The target is the microsporidian 60S ribosomal protein L27.

Target sequence: MLFEENTIVVVLKGRFAGKKGIVVSVSEDKNRYTVIGIEKMPKPVKEDMNEKLKQKFLKMKTFIKTYNGGHILATRFKSDIKLSGIDFAKLTSAEERKKVSELVKNTFDNAIKQKKSPWLFSKLKI

Starting minibinder: SNSEEKAFMEMEDVLVKLAKKSPKIRKELKKYASQPEVIFEILLQQGVPEEYVEIIRKDPELAKDLERLIRMILALLSQ

In silico complex, binder last:
């Protein structure tokens, strides 16, 4: 199996084509891969920006989606980002999805601050 | 490692810019995607630091990842 947990991948098809993410779950039959990824990166802020614009630029948007293995490209890069305590199988309600999405966003924000996984957080400028 | 990822990021930026310029360049990149020394020469001409190219050159698995990156860029631009 080329795709294991913590593998950094690029989405090839669908809404998030061209976006990067991390495999966080692999199905038992190894055909389905749950990916957490970055839809929109925070933008650099400048000293002359008002506070409302600064907050808009600092917002990161993430996604959580399950893909067939042929719809993502595996890389050799592995994430050292840990997402312990998150059960992606319990995303059955909008409240649970919102809660998990906030945890993912916070984890990625911290990883950026710690300068972890720089390729994951670089935008493919297609 | 972080240095490998940074080299990959720089090459990614250059390859995307090249591929966007014209269909002729996309055809050239597709032709040479599996020939890493040709790709390295192109990247050096585009200003990628030699130390980044050497990181990829020394690791055949990264060279394979570079080929996959090129093919991914071309596939995404054809959508």
């Amino acid at each position: 199996m080329l795709f294991e947990e913590n593998t950094i991948v690029v989405v090839l098809k669908g809404r998030f084509a061209g976006k990067k993410g991390i495999v966080v779950s692999v199905s038992e039959d190894k055909n389905r891969y749950t990916v957490i990824g970055i839809e929109k990166m925070p933008k650099p802020v400048k000293e002359d920006m008002n506070e409302k614009l600064k907050q808009k630029f600092l917002k990161m948007k993430t996604f959580i989606k399950t893909y067939n293995g042929g719809h993502i490209l595996a890389t050799r890069f592995k994430s050292d980002i840990k997402l312990s305590g998150i059960d992606f199988a319990k995303l059955t309600s909008a409240e649970e999805r919102k809660k998990v999405s906030e945890l993912v966003k916070n984890t990625f924000d911290n990883a950026i601050k710690q300068k972890k996984s720089p390729w994951l957080f670089s935008k493919l400028k297609i | 490692s972080n240095s490998e990822e940074k080299a990959f990021m720089e090459m990614e930026d250059v390859l995307v810019k090249l591929a966007k310029k014209s269909p002729k360049i996309r055809k050239e990149l597709k032709k040479y995607a599996s020939q890493p020394e040709v790709i390295f020469e192109i990247l050096l001409q585009q200003g990628v630091p030699e130390e980044y190219v050497e990181i990829i050159r020394k690791d055949p698995e990264l060279a394979k990842d570079l080929e996959r990156l090129i093919r991914m860029i071309l596939a995404l631009l054809s959508q």

All structures and binding effects here come from computation, not measurement.

Incorporating E5W was predicted to reduce affinity relative to the starting design. Glu5, in the binder's first helix, had rested against target Phe77, Ser117, Pro118 and Trp119 and hydrogen bonded to the Trp119 backbone. The mutant could not be placed reliably on the target, perhaps because an indole is too bulky for that niche and cannot accept a hydrogen bond as a carboxylate does.

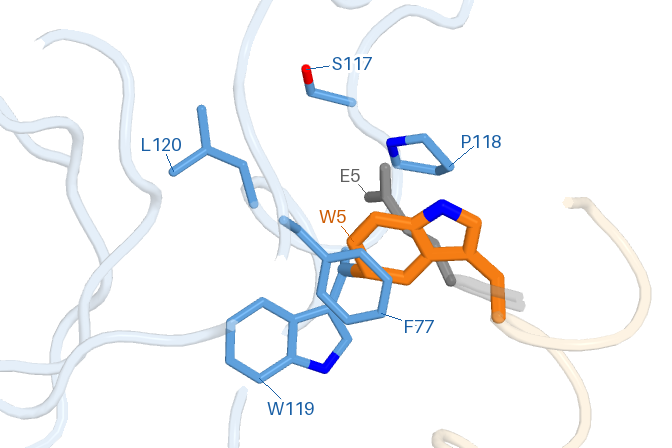
E5W near target Phe77, Pro118 and Trp119, with the old side chain gray, the new one orange and target residues blue. Each close-up shows one of several predicted models, with close polar atoms joined by dashes; some don't hold up in repeat predictions, and the text doesn't count them.

Carrying N2E and E12Q, the binder was modelled to bind about as well as the starting design. In helix 1, Glu2 gave up the contact Asn2 had made with target Pro118. Glu12 had formed a salt bridge with target Lys20 and a hydrogen bond to Trp119; Gln12 hydrogen bonded to both, added target Ser122 and stayed against Leu124. The new hydrogen bonds may have offset the lost charge pair. Neither mutation was kept.

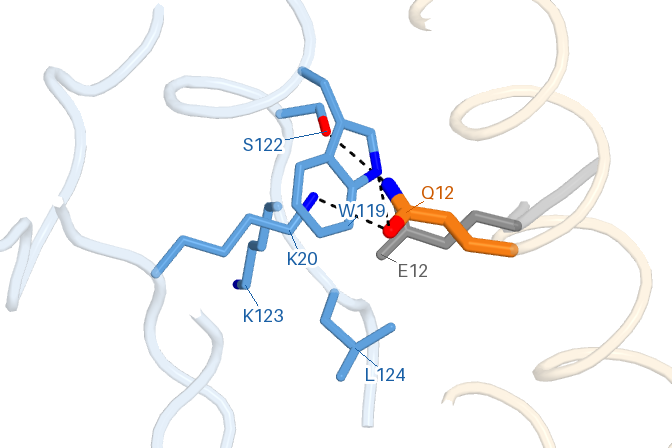
E12Q with target Lys20, Trp119, Ser122 and Leu124.

The next mutation was F8V, and the computed outcome was essentially no change. From helix 1, valine reached the same target residues as phenylalanine, Phe77 and Trp119, so an aromatic ring seemed dispensable here. Phe8 stayed.

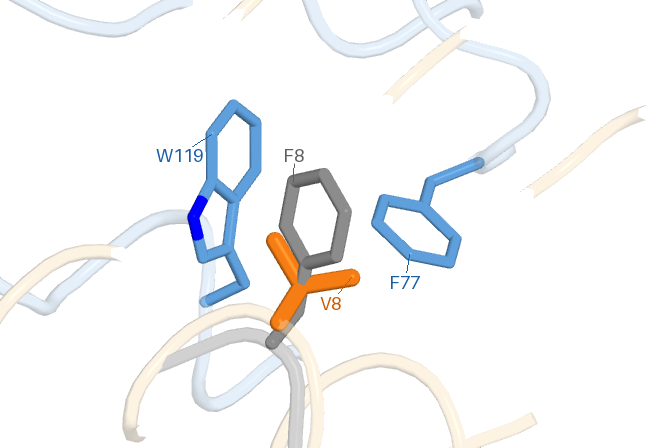
F8V beside target Phe77 and Trp119.

When E12G went into the binder, predicted affinity fell. Glycine has no side chain to offer target Lys20, Trp119 or Leu124, and no convincing complex emerged. Since glutamine had been tolerated, the likely cost was the loss of polar contacts and helix stability more than of charge.

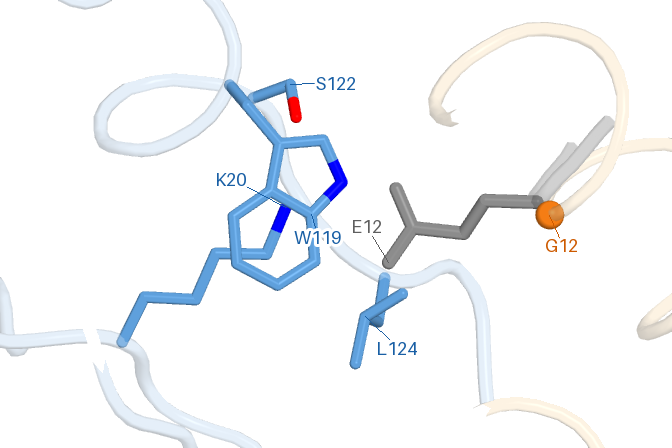
E12G with target Lys20, Trp119 and Leu124.

With N2M and R68F, affinity was expected to decrease. Binder Asn2 had touched target Pro118, and Arg68, in helix 5, had lain against target Leu73. Both polar residues became hydrophobic, but the mutant's binding mode was uncertain and the two effects could not be separated.

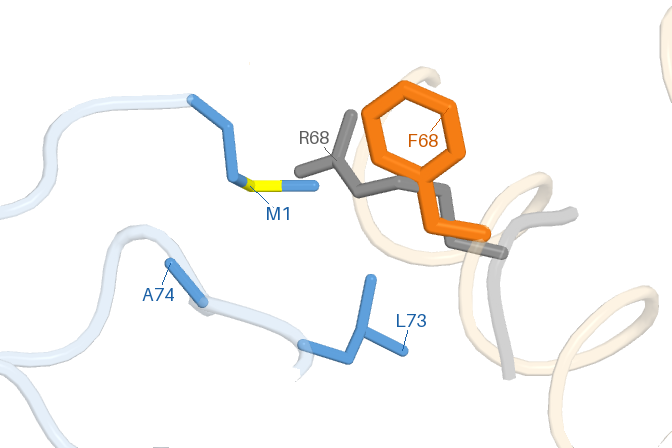
R68F near target Met1, Leu73 and Ala74.

E4D with I73V left an about equally good binder in the model. Glu4, in helix 1, had leaned on target Phe77, whereas the shorter Asp4 formed a salt bridge with target Arg76, plausibly an even trade. Binder position 73, in helix 5, only grazed the target's C-terminal end with either side chain. The starting design remained the best so far.

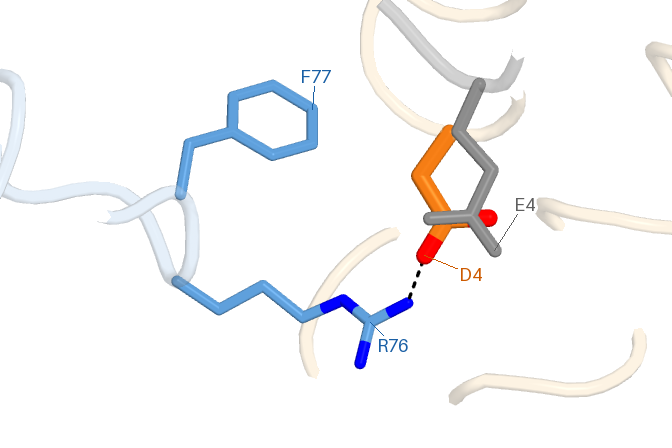
E4D beside target Arg76 and Phe77.

Incorporating M9F and V16F reduced predicted affinity sharply. In helix 1, Met9 had fitted against target Pro118, Trp119 and Ser122, and Val16 against target Ile126. No dependable bound structure was found. One or both rigid rings may have been too large for the available space.

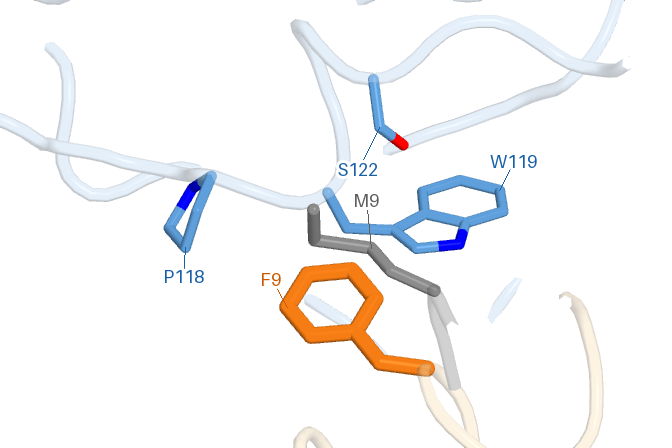
M9F with target Pro118, Trp119 and Ser122.

Carrying E4D and K20T, the binder was predicted to bind worse than the best design so far, and its placement became unclear. The binder's Lys20, in helix 1, had hydrogen bonded to the backbone of target Lys125 and touched Ile126. Threonine is probably too short to do this, and E4D had been tolerated earlier, so suspicion fell on K20T, although it was never tried alone.

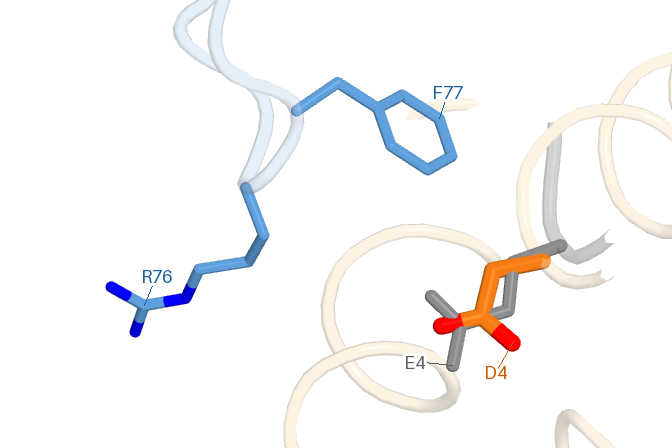
E4D with target Arg76 and Phe77.

Then came M72Y, and the computed outcome was an improvement. Met72, in helix 5, had sat against target Val10, Leu12 and Leu124. Tyrosine kept those contacts and hydrogen bonded to the backbone of target Val11 and Gly18, so it apparently suited a greasy patch edged with free backbone groups. Elsewhere, binder Asn2 bonded to the backbone of target Lys115, Asp13 paired with target Lys125, and Glu61 met target Arg76. This mutant became the best design so far.

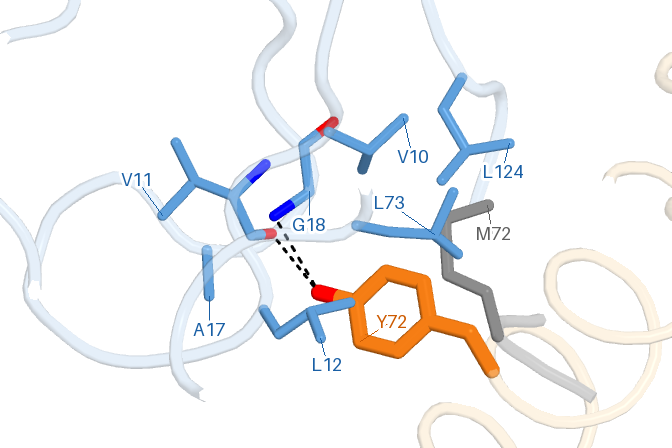
M72Y among target Val10, Val11, Leu12, Gly18 and Leu124.

When R68L was put into that design, predicted affinity fell steeply. Binder Arg68 had stretched along target Met1 and Leu73, and the leucine mutant had no well-defined bound position. Together with the earlier mutant containing R68F, this suggested that the site prefers a long, flexible side chain with a polar tip.

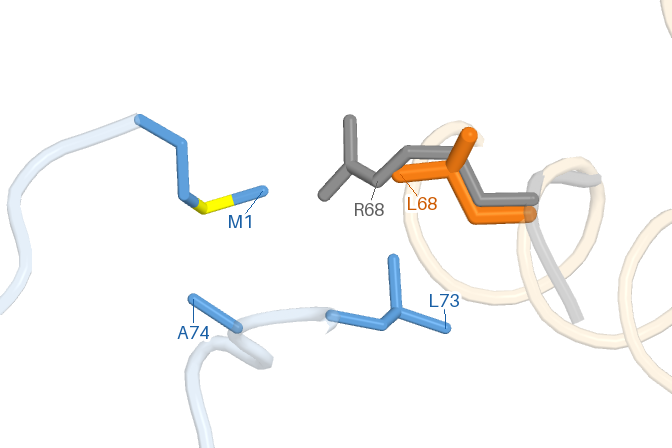
R68L near target Met1, Leu73 and Ala74.

With L62Q, affinity was expected to decrease greatly. Leu62, in binder helix 5, had nestled against target Arg76 and Phe77. A polar amide is presumably a poor substitute in that nonpolar contact, and the complex could no longer be modelled with confidence.

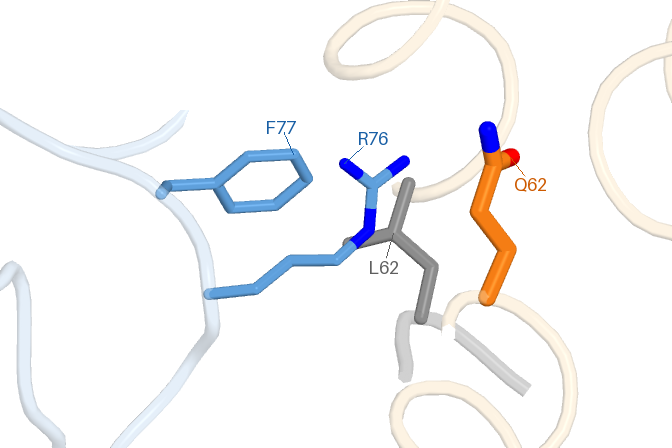
L62Q beside target Arg76 and Phe77.

E12N with K20L left a much weaker predicted binder, without a settled binding mode. Asn12 may be too short to reach target Lys20 and Trp119 as glutamate and glutamine did, while the binder's Leu20 side chain cannot hydrogen bond to the backbone of target Lys125. Either or both could have been responsible.

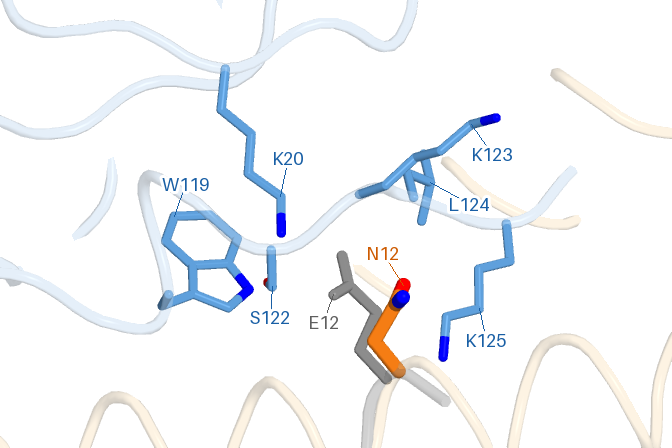
E12N laid onto the earlier design's pose, with target Lys20, Trp119 and Leu124.

Incorporating M9L and Y72A gave a large boost in predicted affinity. Leu9 touched target Trp119 and Ser122, as methionine had. Ala72 surrendered the tyrosine's hydrogen bonds and only brushed target Leu12 and Leu73, but binder Leu76, one turn along, gained contacts with target Leu12, Ala17 and Gly18. Meanwhile, binder Lys20 lost its packing against target Ile126, and binder Asp59 and Glu61 lost theirs against target Arg76.

Removing the ring may have let Leu76 settle in, and leucine at position 9 may have supplied similar packing with less flexibility. The contacts did not fully explain so large a gain, and neither mutation could be credited alone. Both were carried forward.

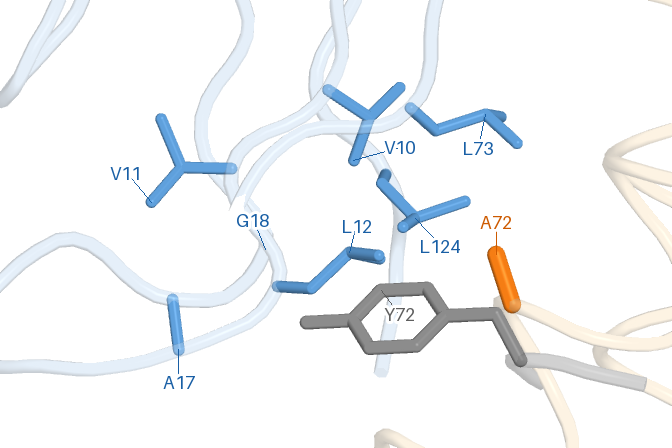
Y72A among target Val10, Leu12, Gly18, Leu73 and Leu124.

Carrying L62A, the binder was modelled to bind far worse than the best design so far. Ala62 lost target Phe77 and hardly reached Arg76. Binder Glu61 picked up a contact with that arginine, but the salt bridge from Asp13 to target Lys125 disappeared. With glutamine also disfavored, position 62 appeared to need both bulk and hydrophobicity.

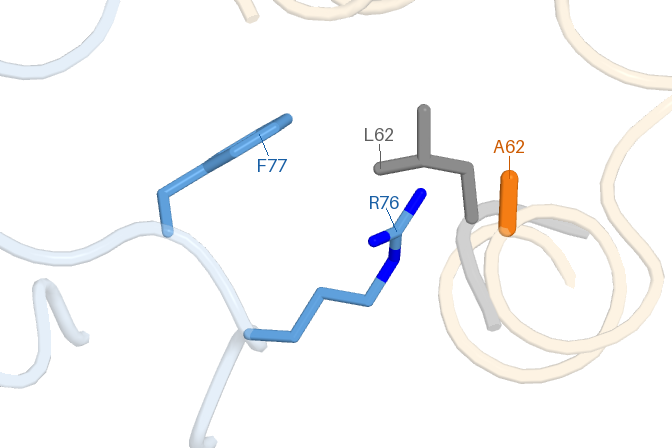
L62A beside target Arg76 and Phe77.

The next mutant combined N2Q and L9Y, and the computed outcome was a steep decline, with no trustworthy complex. Binder Asn2 had bonded to the backbone of target Lys115 and touched Pro118, while Leu9 had lain against target Trp119 and Ser122. An aromatic at position 9 again accompanied a large loss, which suggested crowding, though both cases included a second mutation.

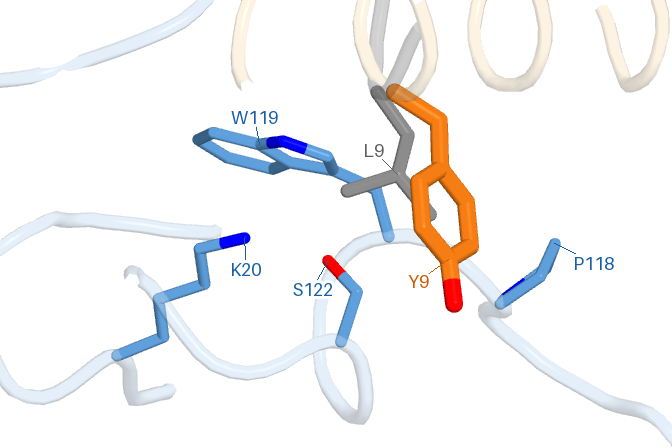
L9Y with target Lys20, Pro118, Trp119 and Ser122.

When E5F went into the binder, predicted affinity dropped a long way, and the model could not settle on a bound arrangement. Like tryptophan, phenylalanine probably overfilled the space between target Phe77 and the Ser117 to Trp119 loop while forfeiting Glu5's hydrogen bond to the backbone.

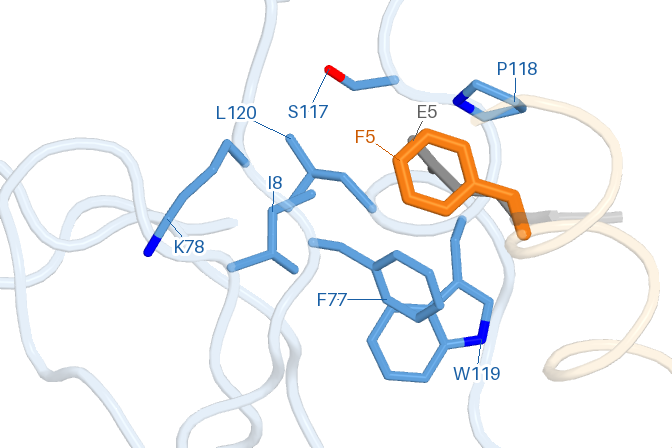
E5F near target Phe77, Ser117, Pro118 and Trp119.

With E61A, affinity was expected to increase. Glu61, in helix 5, had only skimmed target Arg76 despite their opposite charges. Alanine packed against that arginine, and binder Val16 gained a contact with target Lys125. A small, helix-favoring residue may have allowed a closer fit than a carboxylate that was doing little. The mutation was kept.

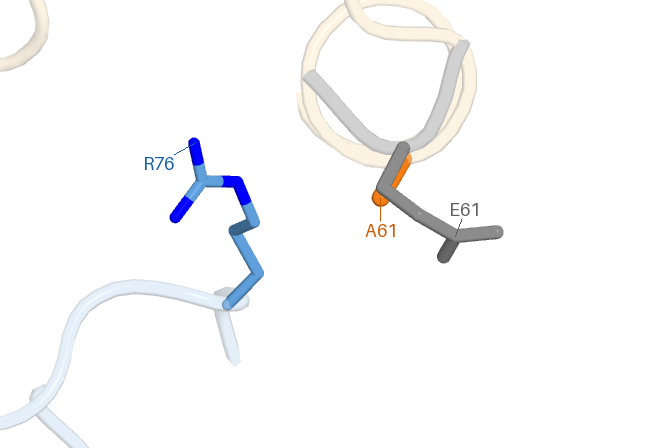
E61A beside target Arg76.

L76V left a far weaker binder in the prediction, with no reliable placement. Leu76, in helix 5, had spanned target Leu12, Ala17, Gly18 and Ile126. Valine is shorter and, being beta-branched, less comfortable in a helix, so it probably could not cover that patch.

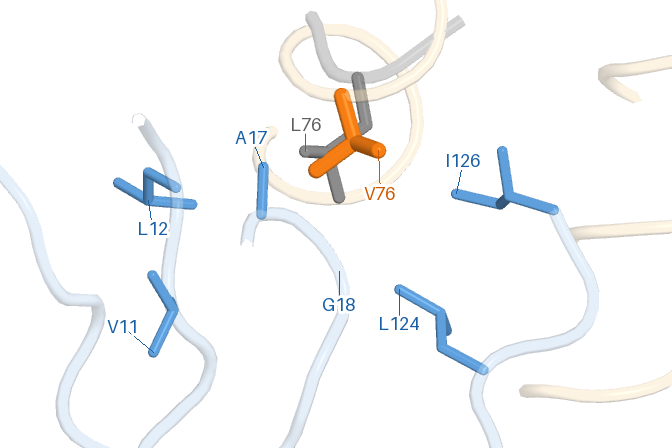
L76V among target Leu12, Ala17, Gly18 and Ile126.

Incorporating E12K cut predicted affinity heavily and left the complex ill-defined. Binder Glu12 had paired with target Lys20 and hydrogen bonded to Trp119. Reversing its charge likely turned that salt bridge into repulsion.

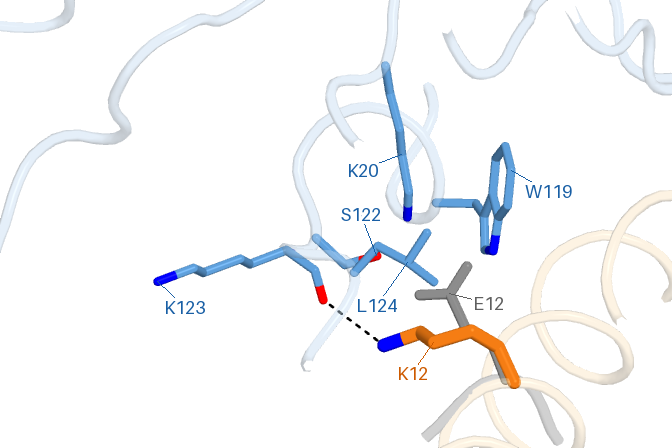
E12K with target Lys20, Trp119 and Leu124.

The best design overall was the E61A mutant, which differed from the start by M9L, M72A and E61A. It was predicted to bind far better than the starting design, through a confidently modelled interface.

Final sequence: SNSEEKAFLEMEDVLVKLAKKSPKIRKELKKYASQPEVIFEILLQQGVPEEYVEIIRKDPALAKDLERLIRAILALLSQ

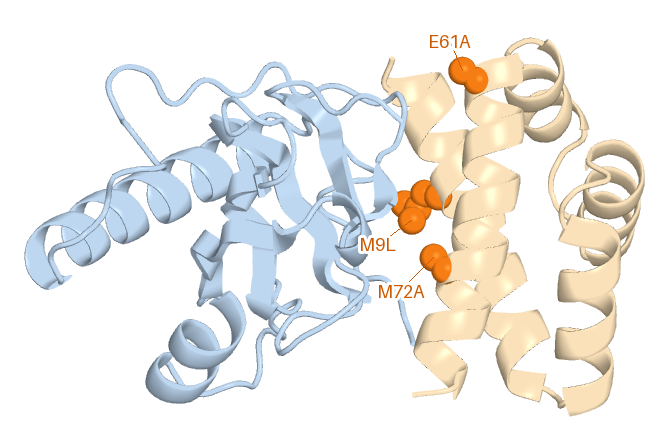
The whole final complex, with the target pale blue, the binder pale orange and the side chains that differ from the start as orange spheres.

For this target, the predictions favored a binder that gripped with helices 1 and 5. On helix 1, that meant glutamate at position 5 to meet the backbone of target Trp119, and glutamate or perhaps glutamine at 12 to reach target Lys20 and Trp119. Hydrophobic residues filled in around them: phenylalanine or valine at 8, leucine at 9 and valine at 16. Binder Asp13 and Lys20 held target Lys125 by its side chain and backbone, respectively.

On helix 5, the predictions favored leucine at 62 against target Arg76 and Phe77, arginine at 68 along target Leu73, and leucine at 76 over target Leu12, Ala17 and Gly18. Small residues did well beside these anchors, namely alanine at 61 and, together with Leu9, alanine at 72. The changes they argued against were aromatics at 5 and probably 9, a short or positive residue at 12, a small or polar one at 62, a purely hydrophobic one at 68, valine at 76 and, more tentatively, replacing the binder's Lys20.